Student: The target is an FeS cluster biogenesis domain-containing protein: MIKVEISEDARDFILNRAEAVTVEAMMTCGGCFGLTMMPVVLEGEPSEPEKYEVIIADGIKVYILKEAVINPEGIRIFLEGNKFVYQELEVEGLRYSA

The starting minibinder is: GLNLPFVEVVDDKDGRVYRVDLELISEDKDIYGLKAKWVLYDPVTGKKYEKVKGEFDVFVPKDNADQKVEKLVKKVVREQLRQ

Backbone model:
């Protein structure tokens, strides 16, 4: 049902460190009124797994909050940055209702 | 708890380093609320370039809060830099 794509470098990065990732929703405010719920990729399983759908992609368990709104083309997990500067897991293809 | 007093963010476009100082501004049973103030800085000299700065608030769950704060803060700083 939910399509999850993991880029090759992200898959290698994850598998060297863990067997699962969790896409959490976290709130931020730019110092004013605009509260935003942002997806953040965390290594490991969530403490409350019942709140999440689990999708297996490339041998990795991917935990996605059940209330997430998924784009038609699915979710993509990728590695952002330059390996000589920094590398961090990122995600696109979902958002959260207010 | 929360043991992360600051975060360094490197911009992959130009390699500039930003220091983000963190201040606890709220706390309930489940959530830390933090104010993040970032500034361009020279990590060798410690000089802060106050004309290049910003701030925002983040609210993170307390479990594994250090990792969550670091990831969220870096993401928000990079988004603000691209504005």
């Amino acid at each position: 049902m939910i399509k999850v794509e993991i880029s090759e470098d992200a898959r290698d990065f994850i598998l060297n460190r863990a067997e699962a990732v969790t896409v959490e929703a976290m709130m931020t405010c730019g110092g004013c009124f605009g509260l935003t719920m942002m997806p953040v990729v965390l290594e490991g399983e969530p403490s409350e797994p019942e709140k999440y759908e689990v999708i297996i992609a490339d041998g990795i368990k991917v935990y996605i909050l059940k209330e997430a709104v998924i784009n038609p083309e699915g979710i993509r997990i990728f590695l952002e940055g330059n390996k000589f500067v920094y590398q961090e897991l990122e995600v696109e293809g979902l958002r959260y209702s207010a | 708890g929360l043991n992360l007093p600051f975060v360094e963010v490197v911009d992959d476009k130009d390699g500039r380093v930003y220091r983000v100082d963190l201040e606890l501004i709220s706390e309930d049973k489940d959530i830390y609320g933090l104010k993040a103030k970032w500034v361009l800085y020279d990590p060798v000299t410690g000089k802060k370039y106050e004309k290049v700065k910003g701030e925002f608030d983040v609210f993170v769950p307390k479990d594994n809060a250090d990792q969550k704060v670091e990831k969220l803060v870096k993401k928000v700083v990079r988004e603000q830099l691209r504005q």

Every structure and outcome here is a computer prediction, with nothing measured in a lab.

The first candidate puts proline in place of binder Val10, which touches target Val85, and arginine in place of Lys68, which lies against target Met26 and Leu42. Is binding unchanged?

Tutor: No, predicted binding goes up, and both substitutions enter the running best. The old contacts remain, while Pro10 adds target Tyr86 and Arg68 forms a salt bridge with target Glu24. Either could explain the gain.

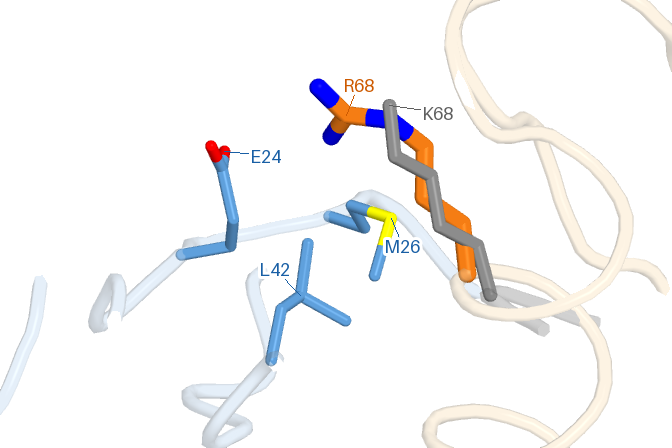
Arginine (orange) in place of Lys68 (gray), with target Glu24, Met26 and Leu42 (blue). In every panel, a dashed line is a polar contact in that particular model; a bond that most other predictions lack is treated as absent in the text.

Student: Good or bad: methionine in place of Phe56, which rests on target Gly30, plus histidine in place of Asn64, which grazes target Leu42 and Glu43?

Tutor: Bad, as modelled. His64 hydrogen-bonds to the backbone of target Glu45, but Met56 has no lasting contact. The binder shifts, losing its strand's backbone bonds to target Met27, Thr28 and Cys29, which probably explains the drop.

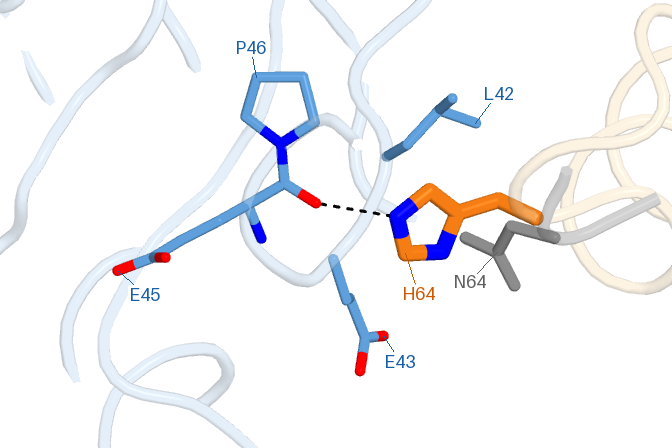
Histidine in place of Asn64, with target Leu42, Glu43 and Glu45.

Student: What is expected from tyrosine alone in place of Phe56, over target Gly30?

Tutor: Likely weaker binding than the running best. Tyr56 meets target Phe33 instead, and binder Asp57 loses its backbone bond to target Thr28. The added hydroxyl may disturb the strand pairing.

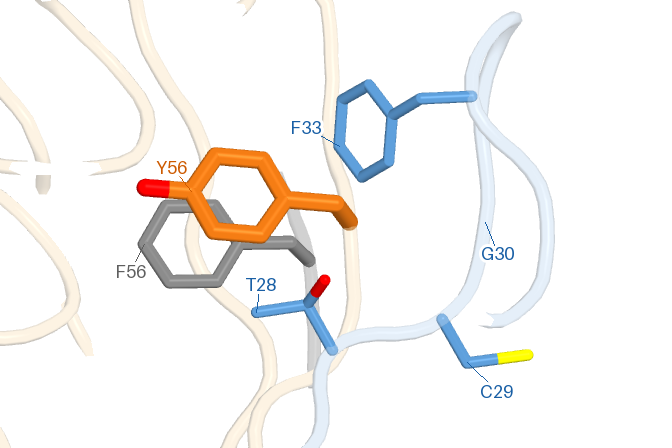
Tyrosine in place of Phe56, with target Gly30 and Phe33.

Student: Binder Asp57 bonds through its backbone to target Thr28 and Cys29, while Arg78 contacts target Tyr86 and Glu88. Is binding unchanged with alanine in place of Asp57 and lysine in place of Arg78?

Tutor: No, predicted binding falls. Ala57 keeps the backbone bonds, but Lys78 loses the salt bridge to target Glu88 and only brushes Tyr86 and Glu90. That suggests lysine is responsible, without isolating it.

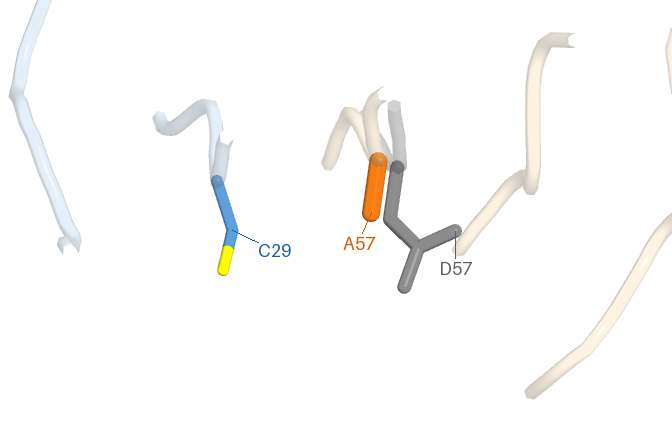
Alanine in place of Asp57, with target Cys29.

Student: Binder Lys75 touches target Met38 and Pro39 and pairs with Glu90, while Asn64 skims target Leu42 and Glu43. Is leucine in place of Lys75, with glutamate in place of Asn64, good or bad?

Tutor: Very bad in the prediction, which cannot place the binder reliably. Losing lysine's charge is a plausible cause, but there are no dependable contacts to check.

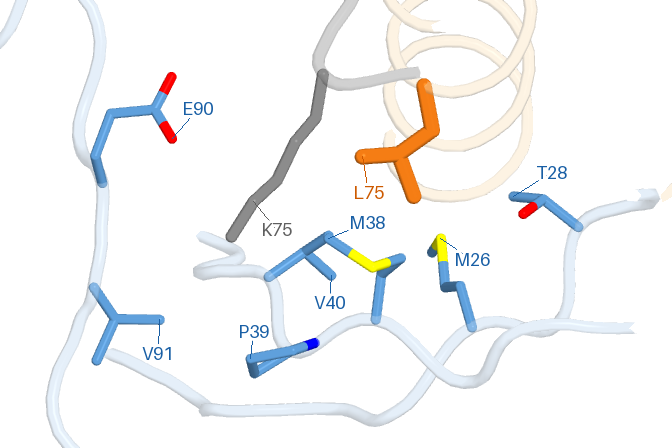
Leucine in place of Lys75, with target Met38, Pro39 and Glu90.

Student: How should methionine in place of Gln67 fare? The glutamine touches target Leu42 and hydrogen-bonds to the backbone of Glu43.

Tutor: Binding is likely impaired. Met67 keeps only target Leu42, and its side chain cannot donate that hydrogen bond, which may account for the loss.

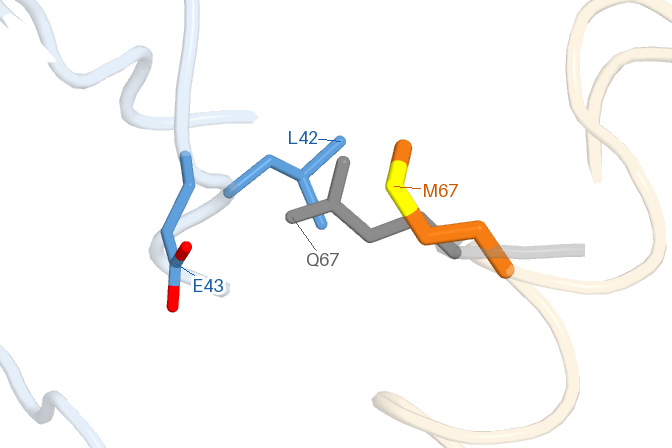
Methionine in place of Gln67, with target Leu42 and Glu43.

Student: Does aspartate in place of Asn64, which hardly reaches target Leu42 and Glu43, leave binding unchanged?

Tutor: No, predicted binding rises sharply, and this becomes the running best. Asp64 has no persistent target contact, so the contacts don't explain the gain.

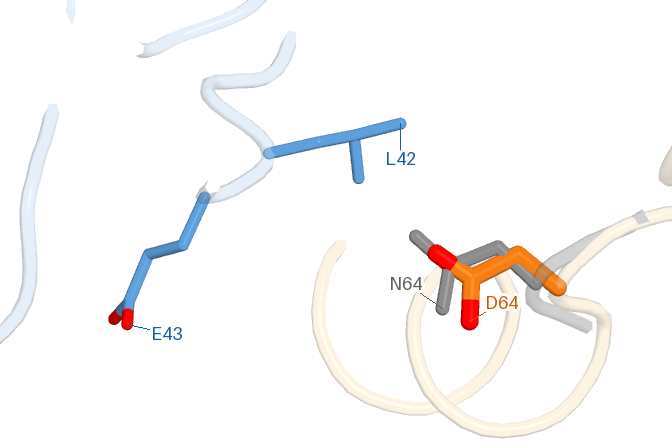
Aspartate in place of Asn64, with target Leu42 and Glu43.

Student: Good or bad: glutamate in place of Phe56, which now lightly touches target Thr28, Cys29 and Gly30?

Tutor: Very bad, with no trustworthy bound arrangement predicted. Perhaps the nonpolar ring supports the binder's pairing strand in a way a charged side chain cannot.

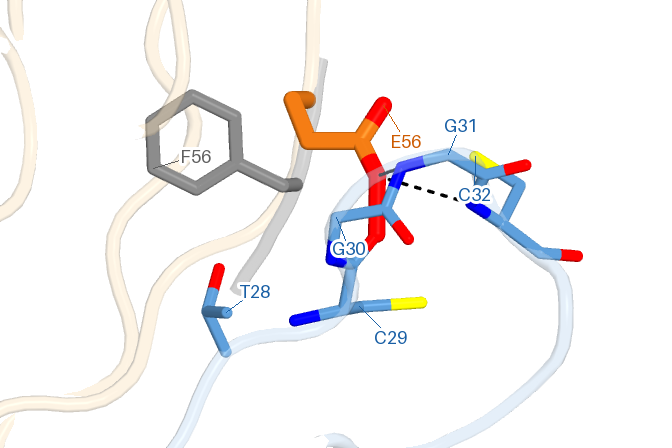
Glutamate in place of Phe56, with target Thr28, Cys29 and Gly30.

Student: What is the outlook for asparagine in place of Arg16, a loop residue without a stable target contact?

Tutor: Much weaker binding is expected. Asn16 has no stable contact either, though binder Lys71 loses its salt bridge to target Glu43. The effect may be indirect, through the binder's own structure.

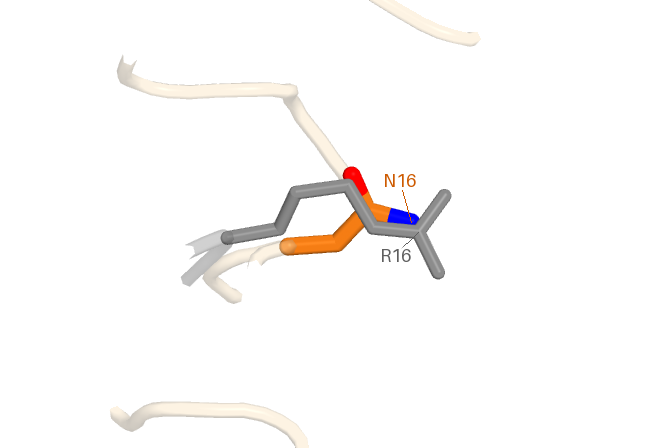
Asparagine in place of Arg16, with the old binder overlaid on the new pose and no target residue nearby.

Student: Is binding unchanged with serine in place of Asp28, which also lacks a regular target partner?

Tutor: Yes, predicted binding is about the same, presumably because Ser28 also stays off the interface. The running best keeps aspartate.

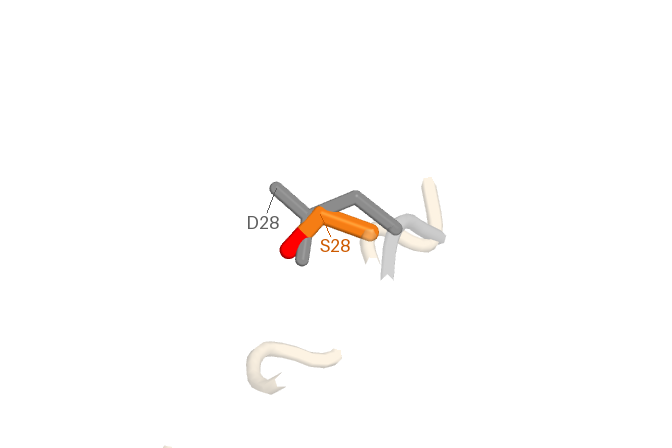
Serine in place of Asp28, with no target residue nearby.

Student: Is proline in place of Asp11, which just brushes target Val85, good or bad?

Tutor: Very bad for computed binding. Pro11 makes the same faint contact, but binder Lys71 loses its pairing with target Glu43. Proline's restricted backbone may distort this loop.

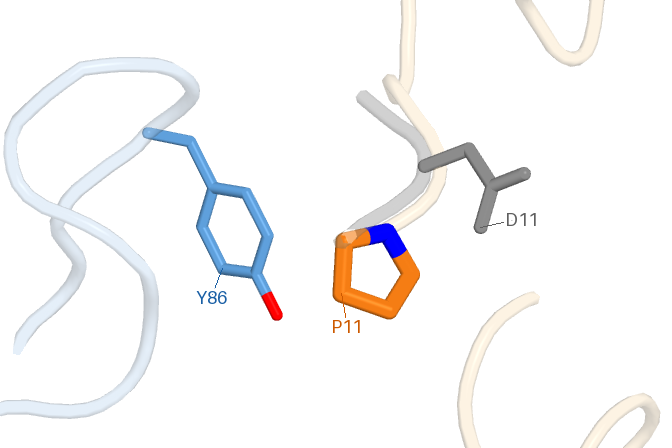
Proline in place of Asp11, with target Tyr86.

Student: What should follow from serine in place of Val58, which grazes target Met27 and Thr28, and arginine in place of Lys75, which bonds to target Pro39 and Glu90?

Tutor: Likely weaker binding. Ser58 grazes the same residues. Arg75 lies against target Met38, Val40 and Glu90, but without the salt bridge or the hydrogen bond to Pro39's backbone. Charge alone may not suffice here, although serine could also contribute.

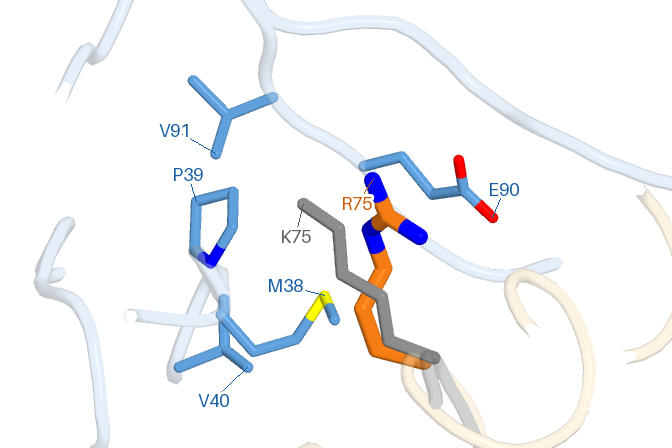
Arginine in place of Lys75, with target Met38, Pro39, Val40 and Glu90.

Student: Binder Pro10 rests on target Tyr86, while Lys35 has no settled contact. Do valine in place of Pro10 and glutamate in place of Lys35 leave binding unchanged?

Tutor: No, predicted binding drops steeply. Val10 trades target Tyr86 for Val85, Glu35 finds no partner, and binder Asp63 approaches the like-charged target Glu48. This fits a useful role for proline, but the two substitutions cannot be separated.

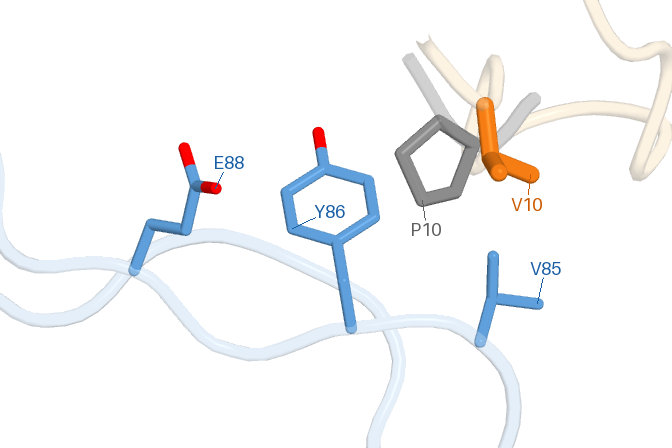
Valine in place of Pro10, with target Val85 and Tyr86.

Student: Good or bad: methionine in place of Leu72, which sits against target Met26 and Met38, plus lysine in place of Arg78, which bonds to target Tyr86 and Glu88?

Tutor: Very bad, by prediction. Met72 adds target Thr28 and Val40, yet Lys78 abandons both partners for target Glu90. Losing arginine's interactions may outweigh the extra packing, or methionine may itself fit poorly.

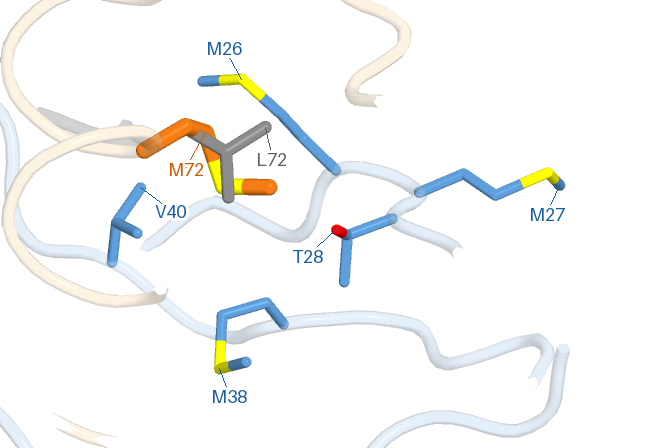
Methionine in place of Leu72, with target Met26, Thr28, Met38 and Val40.

Student: What is expected from tryptophan alone in place of Arg78, the partner of target Tyr86 and Glu88?

Tutor: Binding is likely far weaker. Trp78 leans on target Lys83 instead. Arginine's flat, charged tip can engage a tyrosine and a carboxylate together, which apparently neither tryptophan nor lysine manages here.

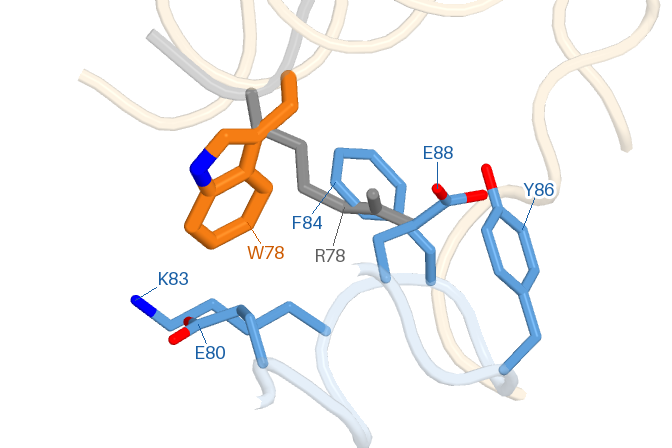
Tryptophan in place of Arg78, with target Lys83, Tyr86 and Glu88.

Student: Is binding unchanged with glycine in place of Lys74, which pairs with target Glu88, and glutamate in place of Phe56, which skims target Thr28 through Gly30?

Tutor: No, predicted binding falls greatly, and the binder's placement is uncertain. Glu56 does that alone, so glycine's effect is unknown, although it removes a charge and tends to loosen helices.

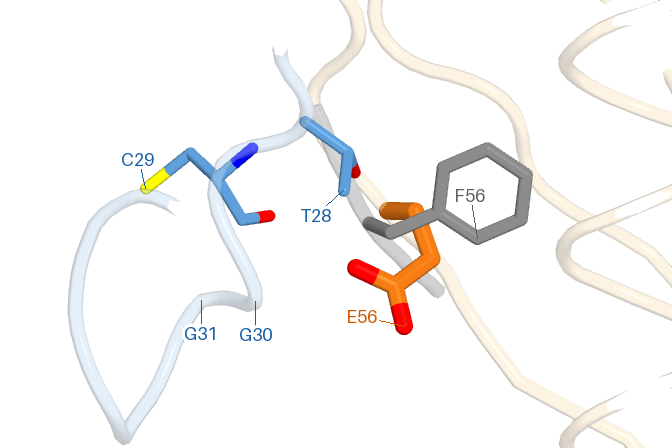
Glutamate in place of Phe56, with target Thr28 through Gly31.

Student: Is glutamine in place of Val76, which touches target Thr28, good or bad?

Tutor: Very bad, as modelled. Gln76 contacts target Met38 instead, while binder Val60 and Pro61 lose target Met26. A longer, polar side chain probably fits poorly beside the paired strands.

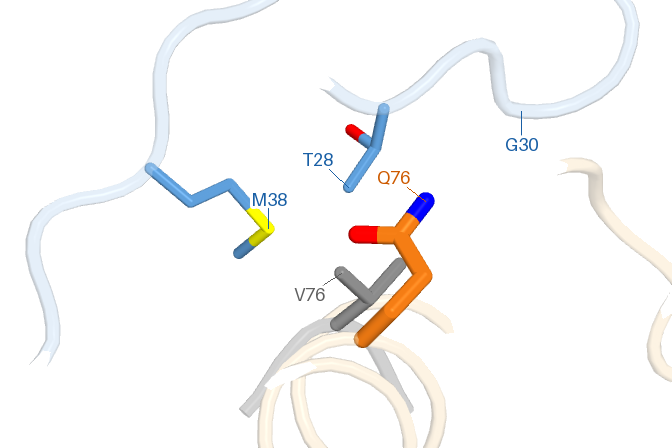
Glutamine in place of Val76, with target Thr28, Gly30 and Met38.

Student: How should phenylalanine in place of Asp12, which hydrogen-bonds to target Tyr86, compare with the running best?

Tutor: Expect much weaker binding. Phe12 touches target Gly81 and Tyr86 but loses the hydrogen bond, suggesting that this polar interaction matters more than bulk.

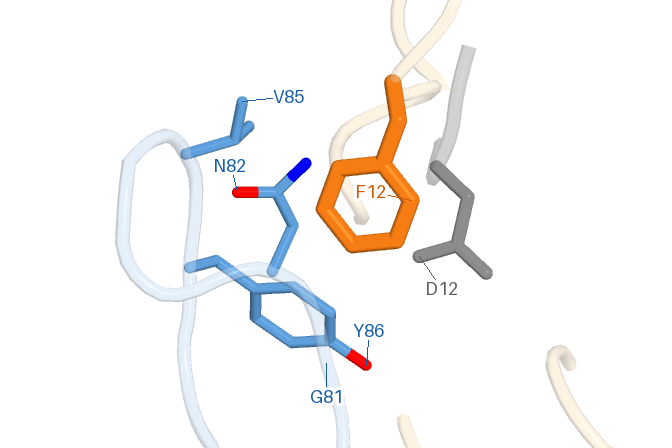
Phenylalanine in place of Asp12, with target Gly81 and Tyr86.

Student: Binder Phe59 lies against target Met27, and their backbones hydrogen-bond. Does tyrosine in place of Phe59 leave binding unchanged?

Tutor: No, predicted binding is far lower. Tyr59 keeps both interactions, so local contacts don't explain it. Farther away, binder Lys71 loses its salt bridge to target Glu43.

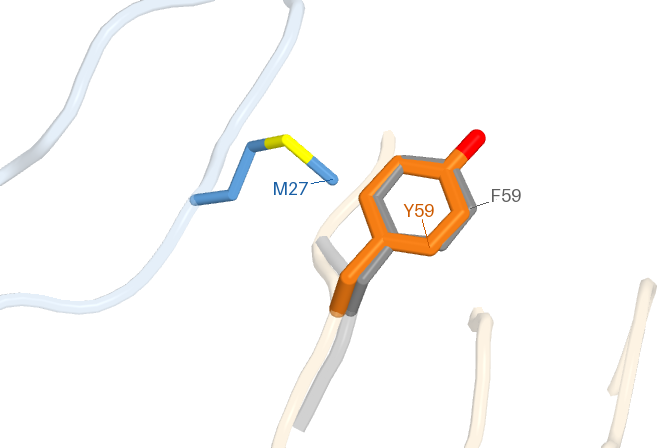
Tyrosine in place of Phe59, with target Met27.

Student: Which design comes out best overall?

Tutor: The one with proline in place of Val10, aspartate in place of Asn64 and arginine in place of Lys68, predicted to bind far better than the start: GLNLPFVEVPDDKDGRVYRVDLELISEDKDIYGLKAKWVLYDPVTGKKYEKVKGEFDVFVPKDDADQRVEKLVKKVVREQLRQ

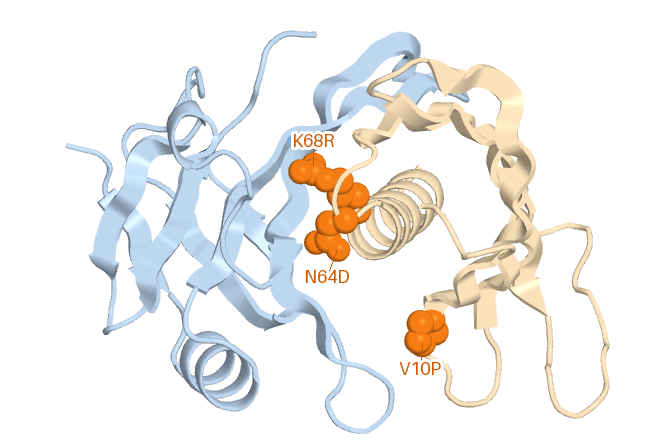
The final complex, with the target pale blue, the binder pale orange and the substituted side chains as orange spheres.

Student: What does this target want from a binder?

Tutor: The predictions favor a binder strand whose backbone, at positions 57 and 59, pairs with target Met27 through Cys29, with phenylalanine at binder positions 56 and 59. Nonpolar binder residues Val60, Pro61, Leu72 and Val76 cover the target patch formed by Met26, Thr28 and Met38.

Around that patch, they favor a helix offering positive side chains to target glutamates: binder Arg68 to Glu24, Lys71 to Glu43, Lys74 and Arg78 to Glu88, Lys75 to Glu90, and Arg82 to Glu80. Binder Gln67 supplies a hydrogen bond to the target backbone, while Pro10, Asp12 and Arg78 gather around target Tyr86. Binder Asp64 and Arg16 are favored even without steady contacts.

The predictions argue against charge at binder position 56, proline at 11, glutamine at 76, and nonpolar replacements for the hydrogen-bonding residues at 12, 67 and 78. Even conservative substitutions deserve caution: tyrosine for either strand phenylalanine lowers predicted binding, as does every candidate exchanging lysine and arginine at 75 or 78, though those always carry a second change.